Our target is a 1-cysPrx_C domain-containing protein from the Onchocercidae, a family of parasitic nematodes, and this sequence may be just one domain of it.

Target: MRKVFVIGPEKTLKLSILYPATTGRNFDEILRVIDSLQLTAVKLVATPVDWKDGDDCVVLPTIDDNEAKKLFGEKINTIELPSGKHYLRMVAHPK

The site includes a strand running from Arg2 to Gly8, a loop carrying Lys11 and Leu13, and a helical face stretching from Phe27 to Gln38. We approach it with a 92-residue minibinder, which is our first lead.

Starting binder: QSIVDKLVEKYVGKGKKMSDDDLELLVKYSPKGSIIIYLDLSKKTLKNILKKYATDDIPIIFVYKKSNPKLKKILEKLKKGDKNISFVELNN

Folding the sequences together gives this model.
């Protein structure tokens, strides 16, 4: 088994990925994950599935709609999830 | 449960600062070929380092700033005790 660990500048363990010894690691994927970790450390967003640096992000569910409008303005795209009980609030990549 | 598994359970995603002893244990007991990335570097610098070590044959890569003397001391101690540890030290 081979592992990748990412430790933040505050000496906090951010990520652990476990690979089978027969599966070579993709360093572009490791860099992509680091992009997400660095963005989400300073912005109140999460990165959705298949996200690459520059793509739209999701507003954290803990941020109410009023605060979300303050942070991201009027360009929030609200998408209903299949259950009909939950919504995703999509925003352009925050600077 | 391995020492590394216990460390992951204790620290991952919790925002808890790792002790110097626990960081030393993580480096010492990580499987050979593991990569440890310390994010006190610019993305450009990190990308260049990862491209230089593009193979999975490198036992352990530990990336840090030169100006972190406690981390440097830990890594130098581990380097003397394990020939299969590779790490990169960068200028300020």
């Amino acid at each position: 088994m081979r592992k990748v660990f990412v430790i933040g500048p505050e000496k906090t363990l951010k990520l652990s990925i476990l690979y089978p010894a027969t599966t070579g690691r993709n360093f572009d994927e490791i860099l992509r994950v680091i992009d997400s970790l660095q963005l989400t450390a300073v912005k109140l967003v999460a990165t959705p599935v298949d996200w690459k640096d520059g793509d739209d992000c999701v507003v954290l569910p803990t941020i109410d709609d009023n605060e979300a409008k303050k942070l991201f303005g009027e360009k929030i795209n609200t998408i209903e999830l299949p259950s009909g009980k939950h919504y995703l609030r999509m925003v352009a990549h925050p600077k | 449960q391995s020492i590394v598994d216990k460390l992951v359970e204790k620290y991952v995603g919790k925002g808890k600062k790792m002790s110097d002893d626990d960081l030393e244990l993580l480096v010492k007991y990580s499987p050979k070929g593991s990569i440890i990335i310390y994010l006190d570097l610019s993305k450009k610098t990190l990308k260049n380092i990862l491209k230089k070590y593009a193979t999975d044959d490198i036992p352990i890569i530990f990336v840090y700033k030169k100006s972190n003397p406690k981390l440097k001391k830990i890594l130098e101690k581990l380097k003397k005790g394990d020939k299969n540890i590779s790490f990169v030290e960068l200028n300020n």

The binder's first strand pairs with that target strand through backbone hydrogen bonds. Every structure and every change in binding here is computed, with no measurement to confirm it. All substitutions are in the binder, and each trial is compared with the current lead.

## Trial 1: V4R

We begin in the binder's first helix, where Val4 rests against the target's Lys3 and Phe5. Here is the prediction for V4R: binding is down. Arginine still reaches Phe5, but puts a positive charge beside Lys3, and repulsion is the likely cost.

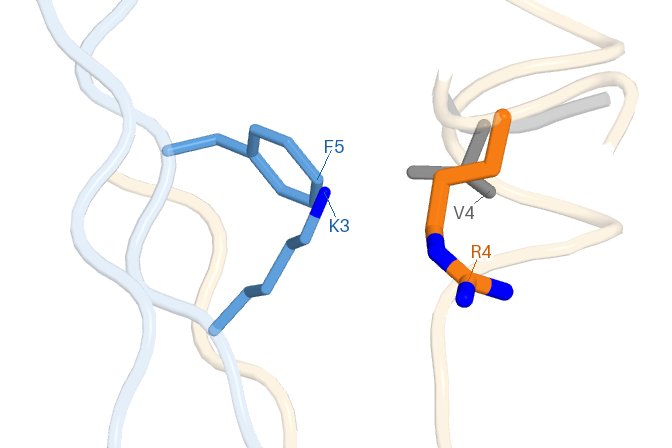
V4R beside target Lys3 and Phe5, with the old side chain gray, the new one orange and target residues blue. Only one of the repeated predictions is pictured each time, with dashes for its possible hydrogen bonds; some don't hold up in repeat predictions, and the text doesn't count them.

## Trial 2: V4Q+M18E

Now Val4 changes along with Met18, a loop residue whose backbone hydrogen-bonds to target Lys11. V4Q+M18E is a large predicted loss for binding. No reliable pose emerges. Both substitutions replace hydrophobic side chains with polar ones, and either could be responsible.

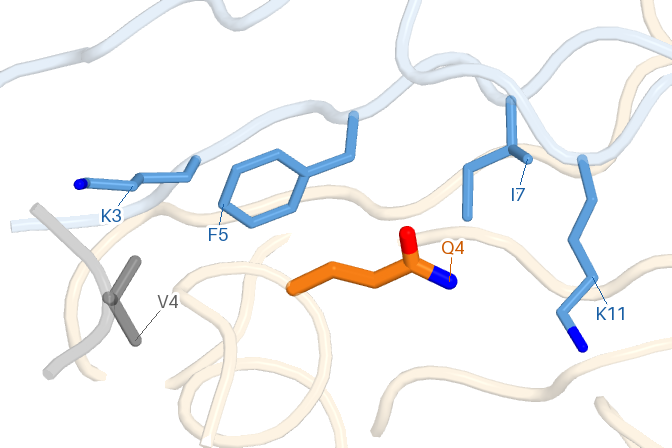
V4Q, overlaid on the earlier pose, with target Lys3, Phe5, Ile7 and Lys11.

## Trial 3: D20M+K47Y

Asp20 forms a salt bridge with target Lys11, while Lys47 leans on target Leu31. The D20M+K47Y variant probably binds about equally, by prediction. Methionine now lies against Lys11, and tyrosine keeps the Leu31 contact. The salt bridge seems replaceable, at least in this combination.

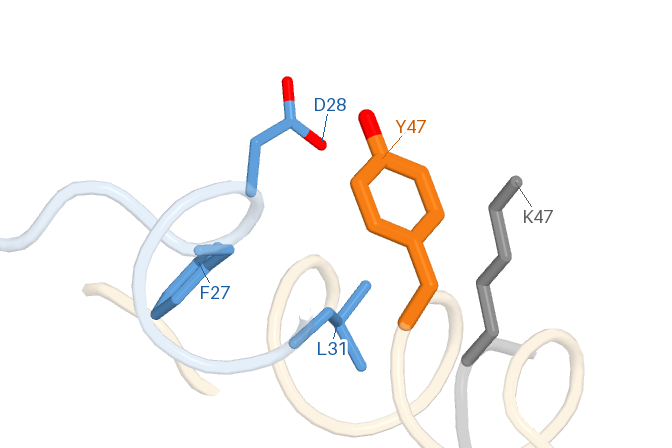
K47Y with target Phe27, Asp28 and Leu31.

## Trial 4: D20S+D56S

Take Asp20 again, together with Asp56, which contacts target Arg2 and pairs with target Arg25. For D20S+D56S, the computed call is that binding is sharply down. The binder has no convincing placement. Losing both salt bridges without adding packing may be too much, though we cannot divide the blame.

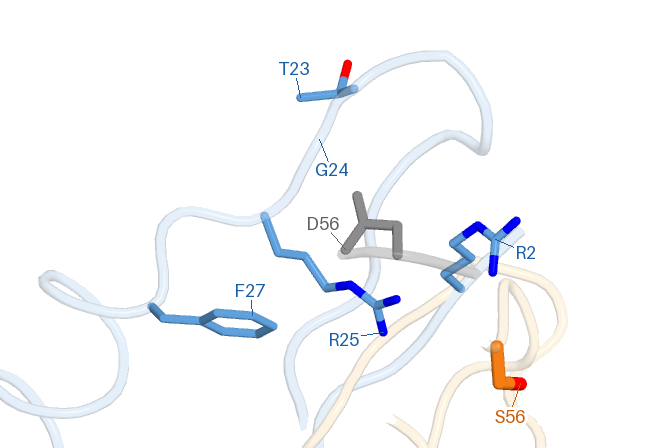
D56S, overlaid on the earlier pose, with target Arg2, Arg25 and Phe27.

## Trial 5: M18D

Here Met18, with its backbone bond to target Lys11, changes alone. M18D is a major loss for modelled binding, and the pose becomes uncertain. Aspartate has the same backbone groups, so the methionine side chain presumably helps hold this loop in place. That would also fit the earlier variant with glutamate here.

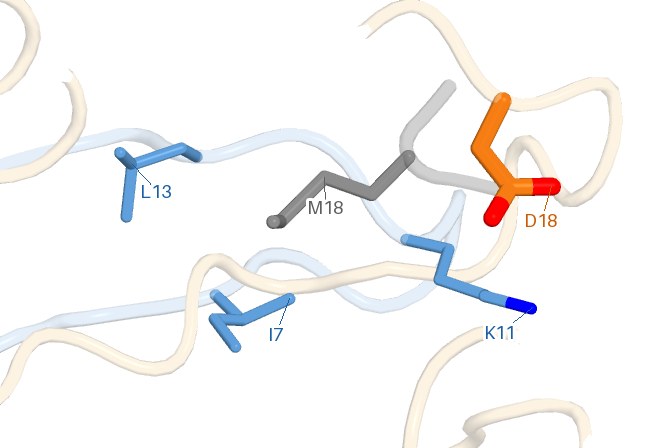
M18D, overlaid on the earlier pose, with target Ile7, Lys11 and Leu13.

## Trial 6: L23A+I37D

Leu23 touches target Lys11, and Ile37 makes backbone bonds to target Phe5 and Ile7. The L23A+I37D variant is expected to bind far worse. We get no trustworthy pose. Aspartate is a poor strand former and is costly to bury, but trimming Leu23 could contribute too.

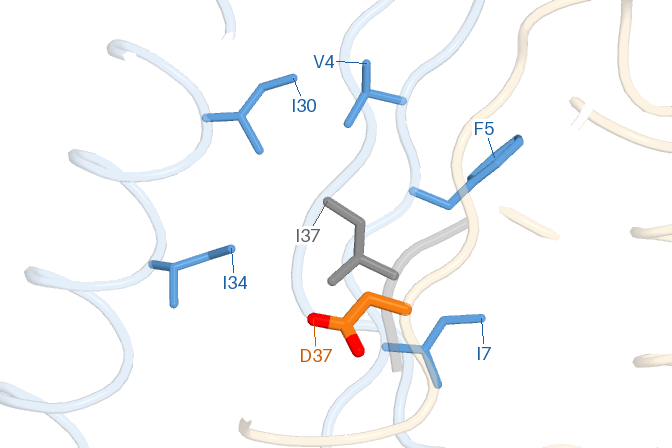
I37D with target Val4, Phe5, Ile7, Ile30 and Ile34.

## Trial 7: D56A

Next comes Asp56 by itself, the partner of target Arg2 and Arg25. The prediction for D56A: binding is flat. Alanine makes no lasting contact, while elsewhere binder Asp40 gains a hydrogen bond to target Gln38. Apparently this salt bridge, too, can be given up.

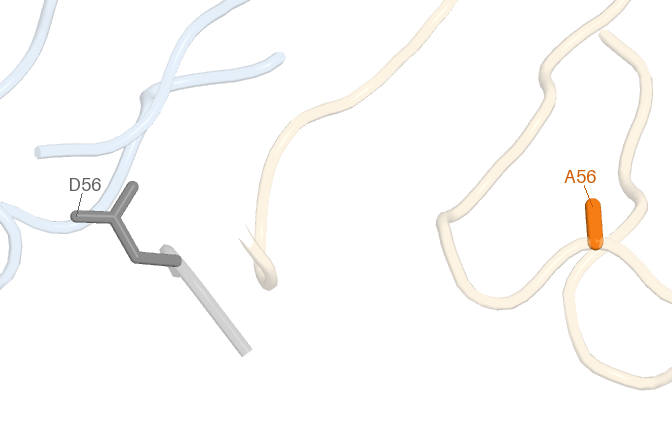
D56A, with the old binder overlaid on the new pose and no target residue near enough to draw.

## Trial 8: K16E

Lys16, in a binder loop, only grazes target Lys11 and Thr12. K16E comes out binding-neutral in the calculation. Glutamate stays just as peripheral, which probably explains why reversing the charge matters so little.

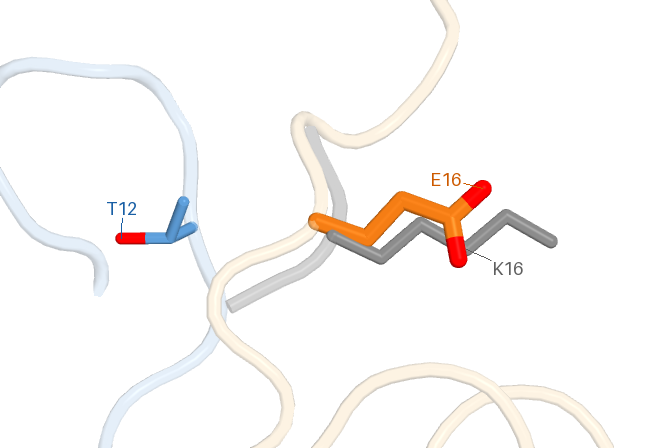
K16E near target Thr12.

## Trial 9: D20G+I37N

We return to Asp20, paired with target Lys11, and Ile37, bonded to the target strand. The D20G+I37N variant is predicted to bind much worse, with no dependable pose. Both polar replacements of Ile37 now accompany large losses, suggesting a need for hydrophobic bulk. Neither is tested alone, however, and glycine may loosen the binder's second helix.

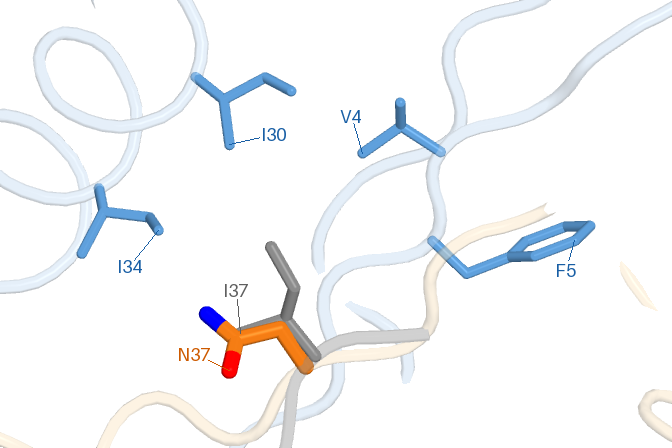
I37N with target Val4, Phe5, Ile30 and Ile34.

## Trial 10: S19E+I36Y

Ser19 brushes target Lys11, while Ile36 sits against target Phe5 and Ile7. For S19E+I36Y, predicted binding is steeply down. The complex finds no clear arrangement. A tyrosine ring may crowd the paired strands, although the glutamate's part is unknown.

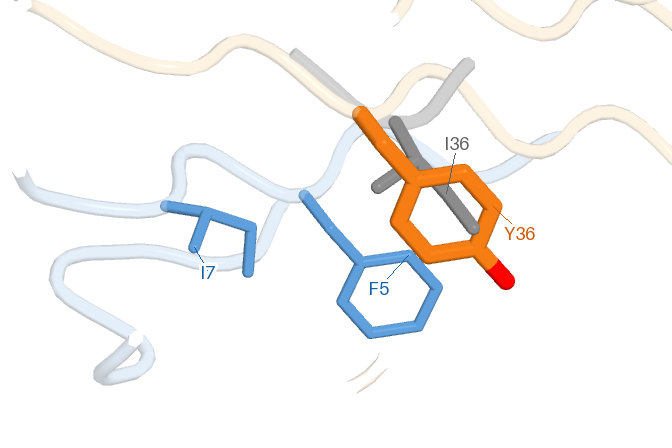
I36Y with target Phe5 and Ile7.

## Trial 11: K16R+Y38K

Lys16 is at the fringe, near target Lys11 and Thr12, whereas Tyr38 covers target Ile7, Pro9 and Lys11. K16R+Y38K is a computed loss for binding, and its pose is unreliable. Since position 16 tolerates a charge reversal, suspicion falls on Y38K, which swaps a ring for a positive charge near Lys11.

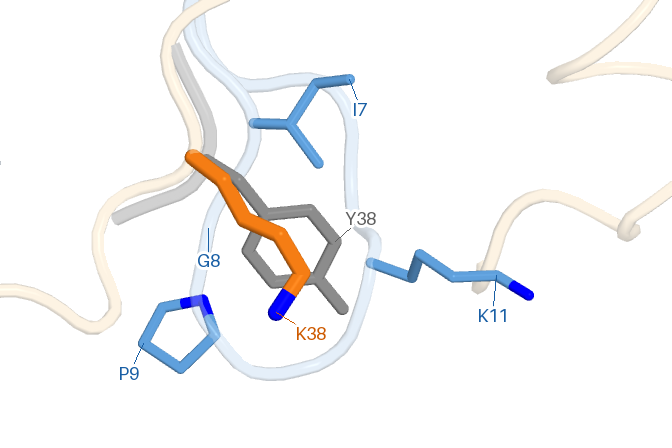
Y38K with target Ile7, Gly8, Pro9 and Lys11.

## Trial 12: L26H+Y53D

Leu26 meets target Phe5, and Tyr53 has no stable contact with the target. The L26H+Y53D variant probably binds far worse, the prediction says. No credible pose remains. Histidine may suit Phe5 less well, or aspartate may destabilize the binder's third helix.

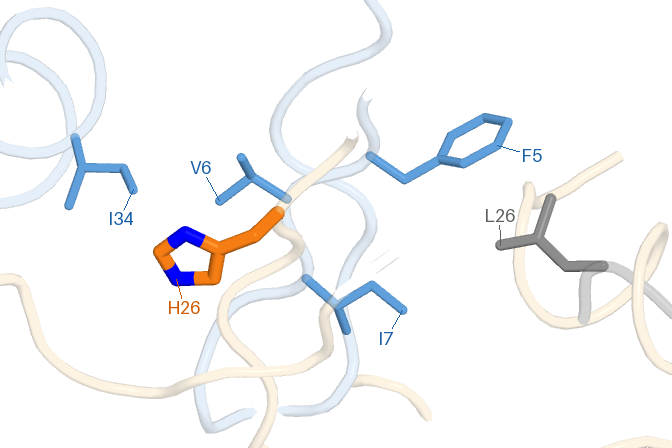
L26H, overlaid on the earlier pose, with target Phe5, Val6, Ile7 and Ile34.

## Trial 13: L7D+K16Y

Leu7 lightly touches target Leu13, and Lys16 skims target Lys11 and Thr12. The modelled call for L7D+K16Y: binding is down. Aspartate makes no steady contact, tyrosine remains marginal, and binder Val4 loses target Lys3 and Phe5. Perhaps the new charge unsettles the first helix, though the pair leaves that open.

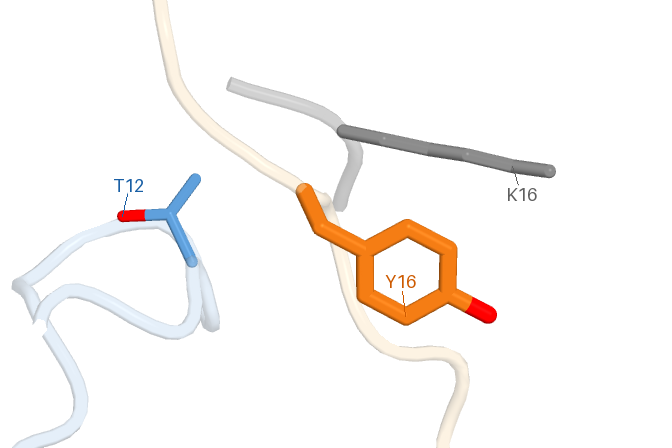
K16Y near target Thr12.

## Trial 14: G13F

Gly13 hydrogen-bonds through its backbone to target Leu13. G13F is predicted to be binding-neutral. The bond survives and the ring adds no packing of its own, so the backbone seems to do the work here.

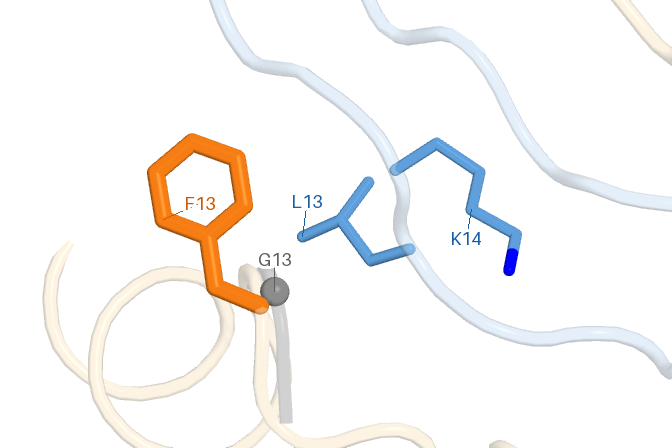
G13F with target Leu13 and Lys14.

## Trial 15: G33A

Another loop glycine, Gly33, offers a backbone hydrogen bond to target Arg25. We expect the G33A variant to bind about equally. Alanine keeps the bond and touches target Arg2, but neighboring binder residues shed contacts, possibly cancelling any benefit.

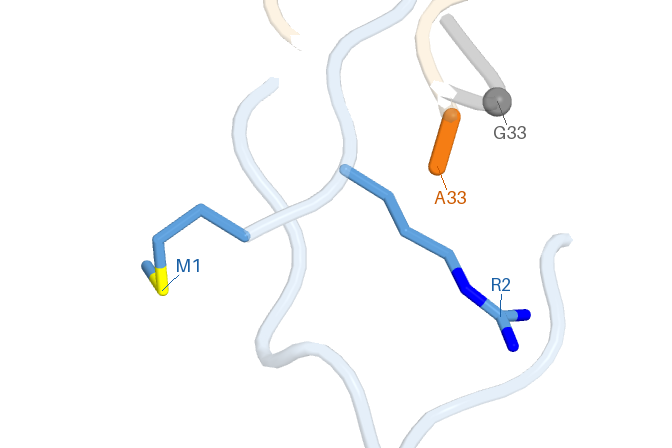
G33A with target Met1 and Arg2.

## Trial 16: L39Y

Leu39 ends the binder's first strand, touching target Val6 and Ile34 and bonding to the backbone of target Ile7. Here is the prediction for L39Y: binding is up. Tyrosine keeps those interactions and extends its packing to target Ile7, Gly8, Pro9, Lys14, Leu37 and Gln38. The larger ring appears to fill space between the target's strand and helix that leucine leaves open. This becomes the current lead.

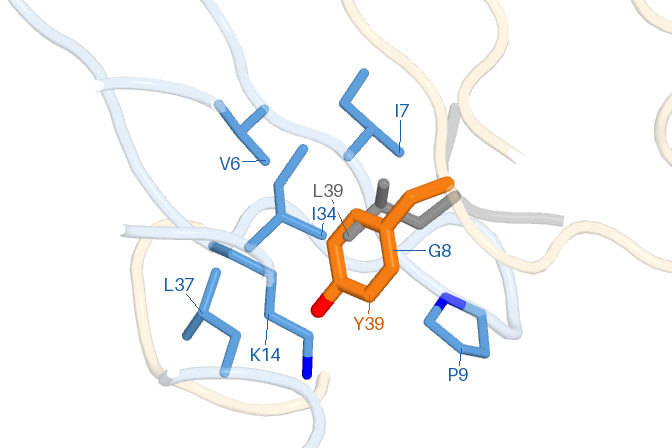
L39Y with target Val6, Ile7, Gly8, Pro9, Lys14, Ile34 and Leu37.

## Trial 17: Y38F+L78A

In the current lead, Tyr38 rests on target Ile7, and Leu78 makes no steady target contact. Y38F+L78A is a computed gain for binding. Phenylalanine keeps Ile7, alanine adds no contact, and binder Asn92 gains a hydrogen bond to target Gln38. These contacts do not clearly explain the gain or assign it to either substitution. We carry both forward.

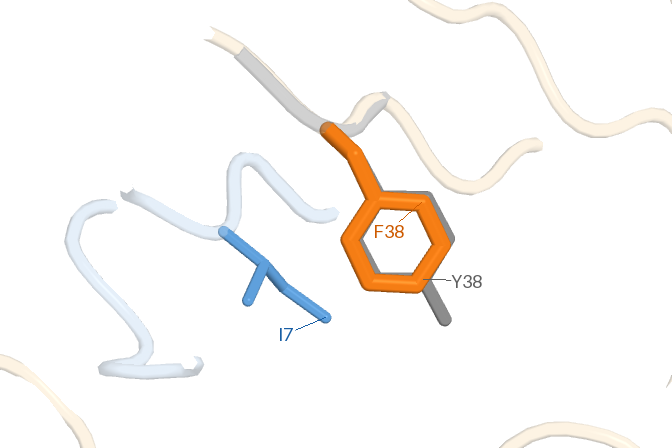
Y38F against target Ile7.

## Trial 18: Y39K+K65R

Tyr39 spans the target's strand and helix, while Lys65 just reaches target Gln38. The Y39K+K65R variant is predicted to bind far worse. Lysine keeps the backbone bond but packs only against target Ile34 and Gln38, and arginine stays marginal. Trading the ring for a charge in this largely hydrophobic space is the likely cause, although it is not isolated.

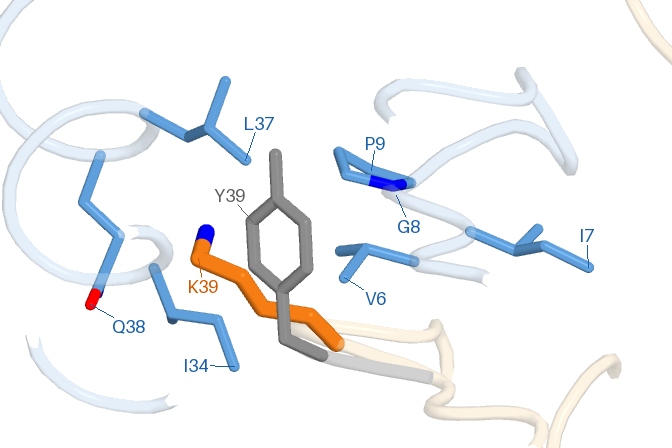
Y39K with target Val6, Ile7, Gly8, Pro9, Ile34, Leu37 and Gln38.

## What this target wants

The best design comes from trial 17 and carries Y38F+L39Y+L78A. Its modelled interface is confident, and its predicted binding is far better than the starting binder's.

Final binder: QSIVDKLVEKYVGKGKKMSDDDLELLVKYSPKGSIIIFYDLSKKTLKNILKKYATDDIPIIFVYKKSNPKLKKILEKAKKGDKNISFVELNN

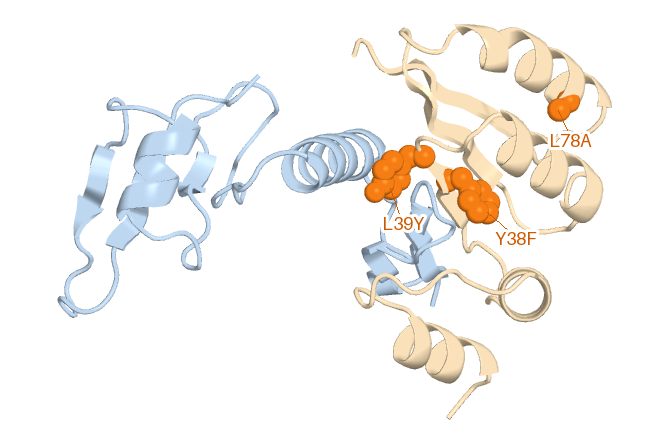
The final complex, with the target pale blue, the binder pale orange and the side chains that differ from the start as orange spheres.

So what do the predictions favor? At the center, they favor a hydrophobic strand, binder residues 35 to 39, bonded to the backbone of target Lys3, Phe5 and Ile7. The clearest lesson is tyrosine at 39, filling the space between target Val6, Pro9, Ile34 and Leu37. Beside it, the favored designs keep an aromatic ring at 38 and isoleucines at 36 and 37, though that evidence comes from paired substitutions.

Around this strand, the predictions favor methionine at binder position 18 and a small hydrophobic residue at 4, against target Phe5. Leucines at 7, 23 and 26 are prudent to keep, although none is tested alone. Binder positions 13, 16, 33 and 56 look more forgiving, and the salt bridges from Asp20 and Asp56 each seem expendable, though perhaps not together.

What the predictions disfavor is positive charge beside target Lys3, an acidic residue at binder position 18, and charged or strongly polar replacements in the pairing strand. Above all, they favor keeping the strands paired and filling the neighboring hydrophobic space with a ring.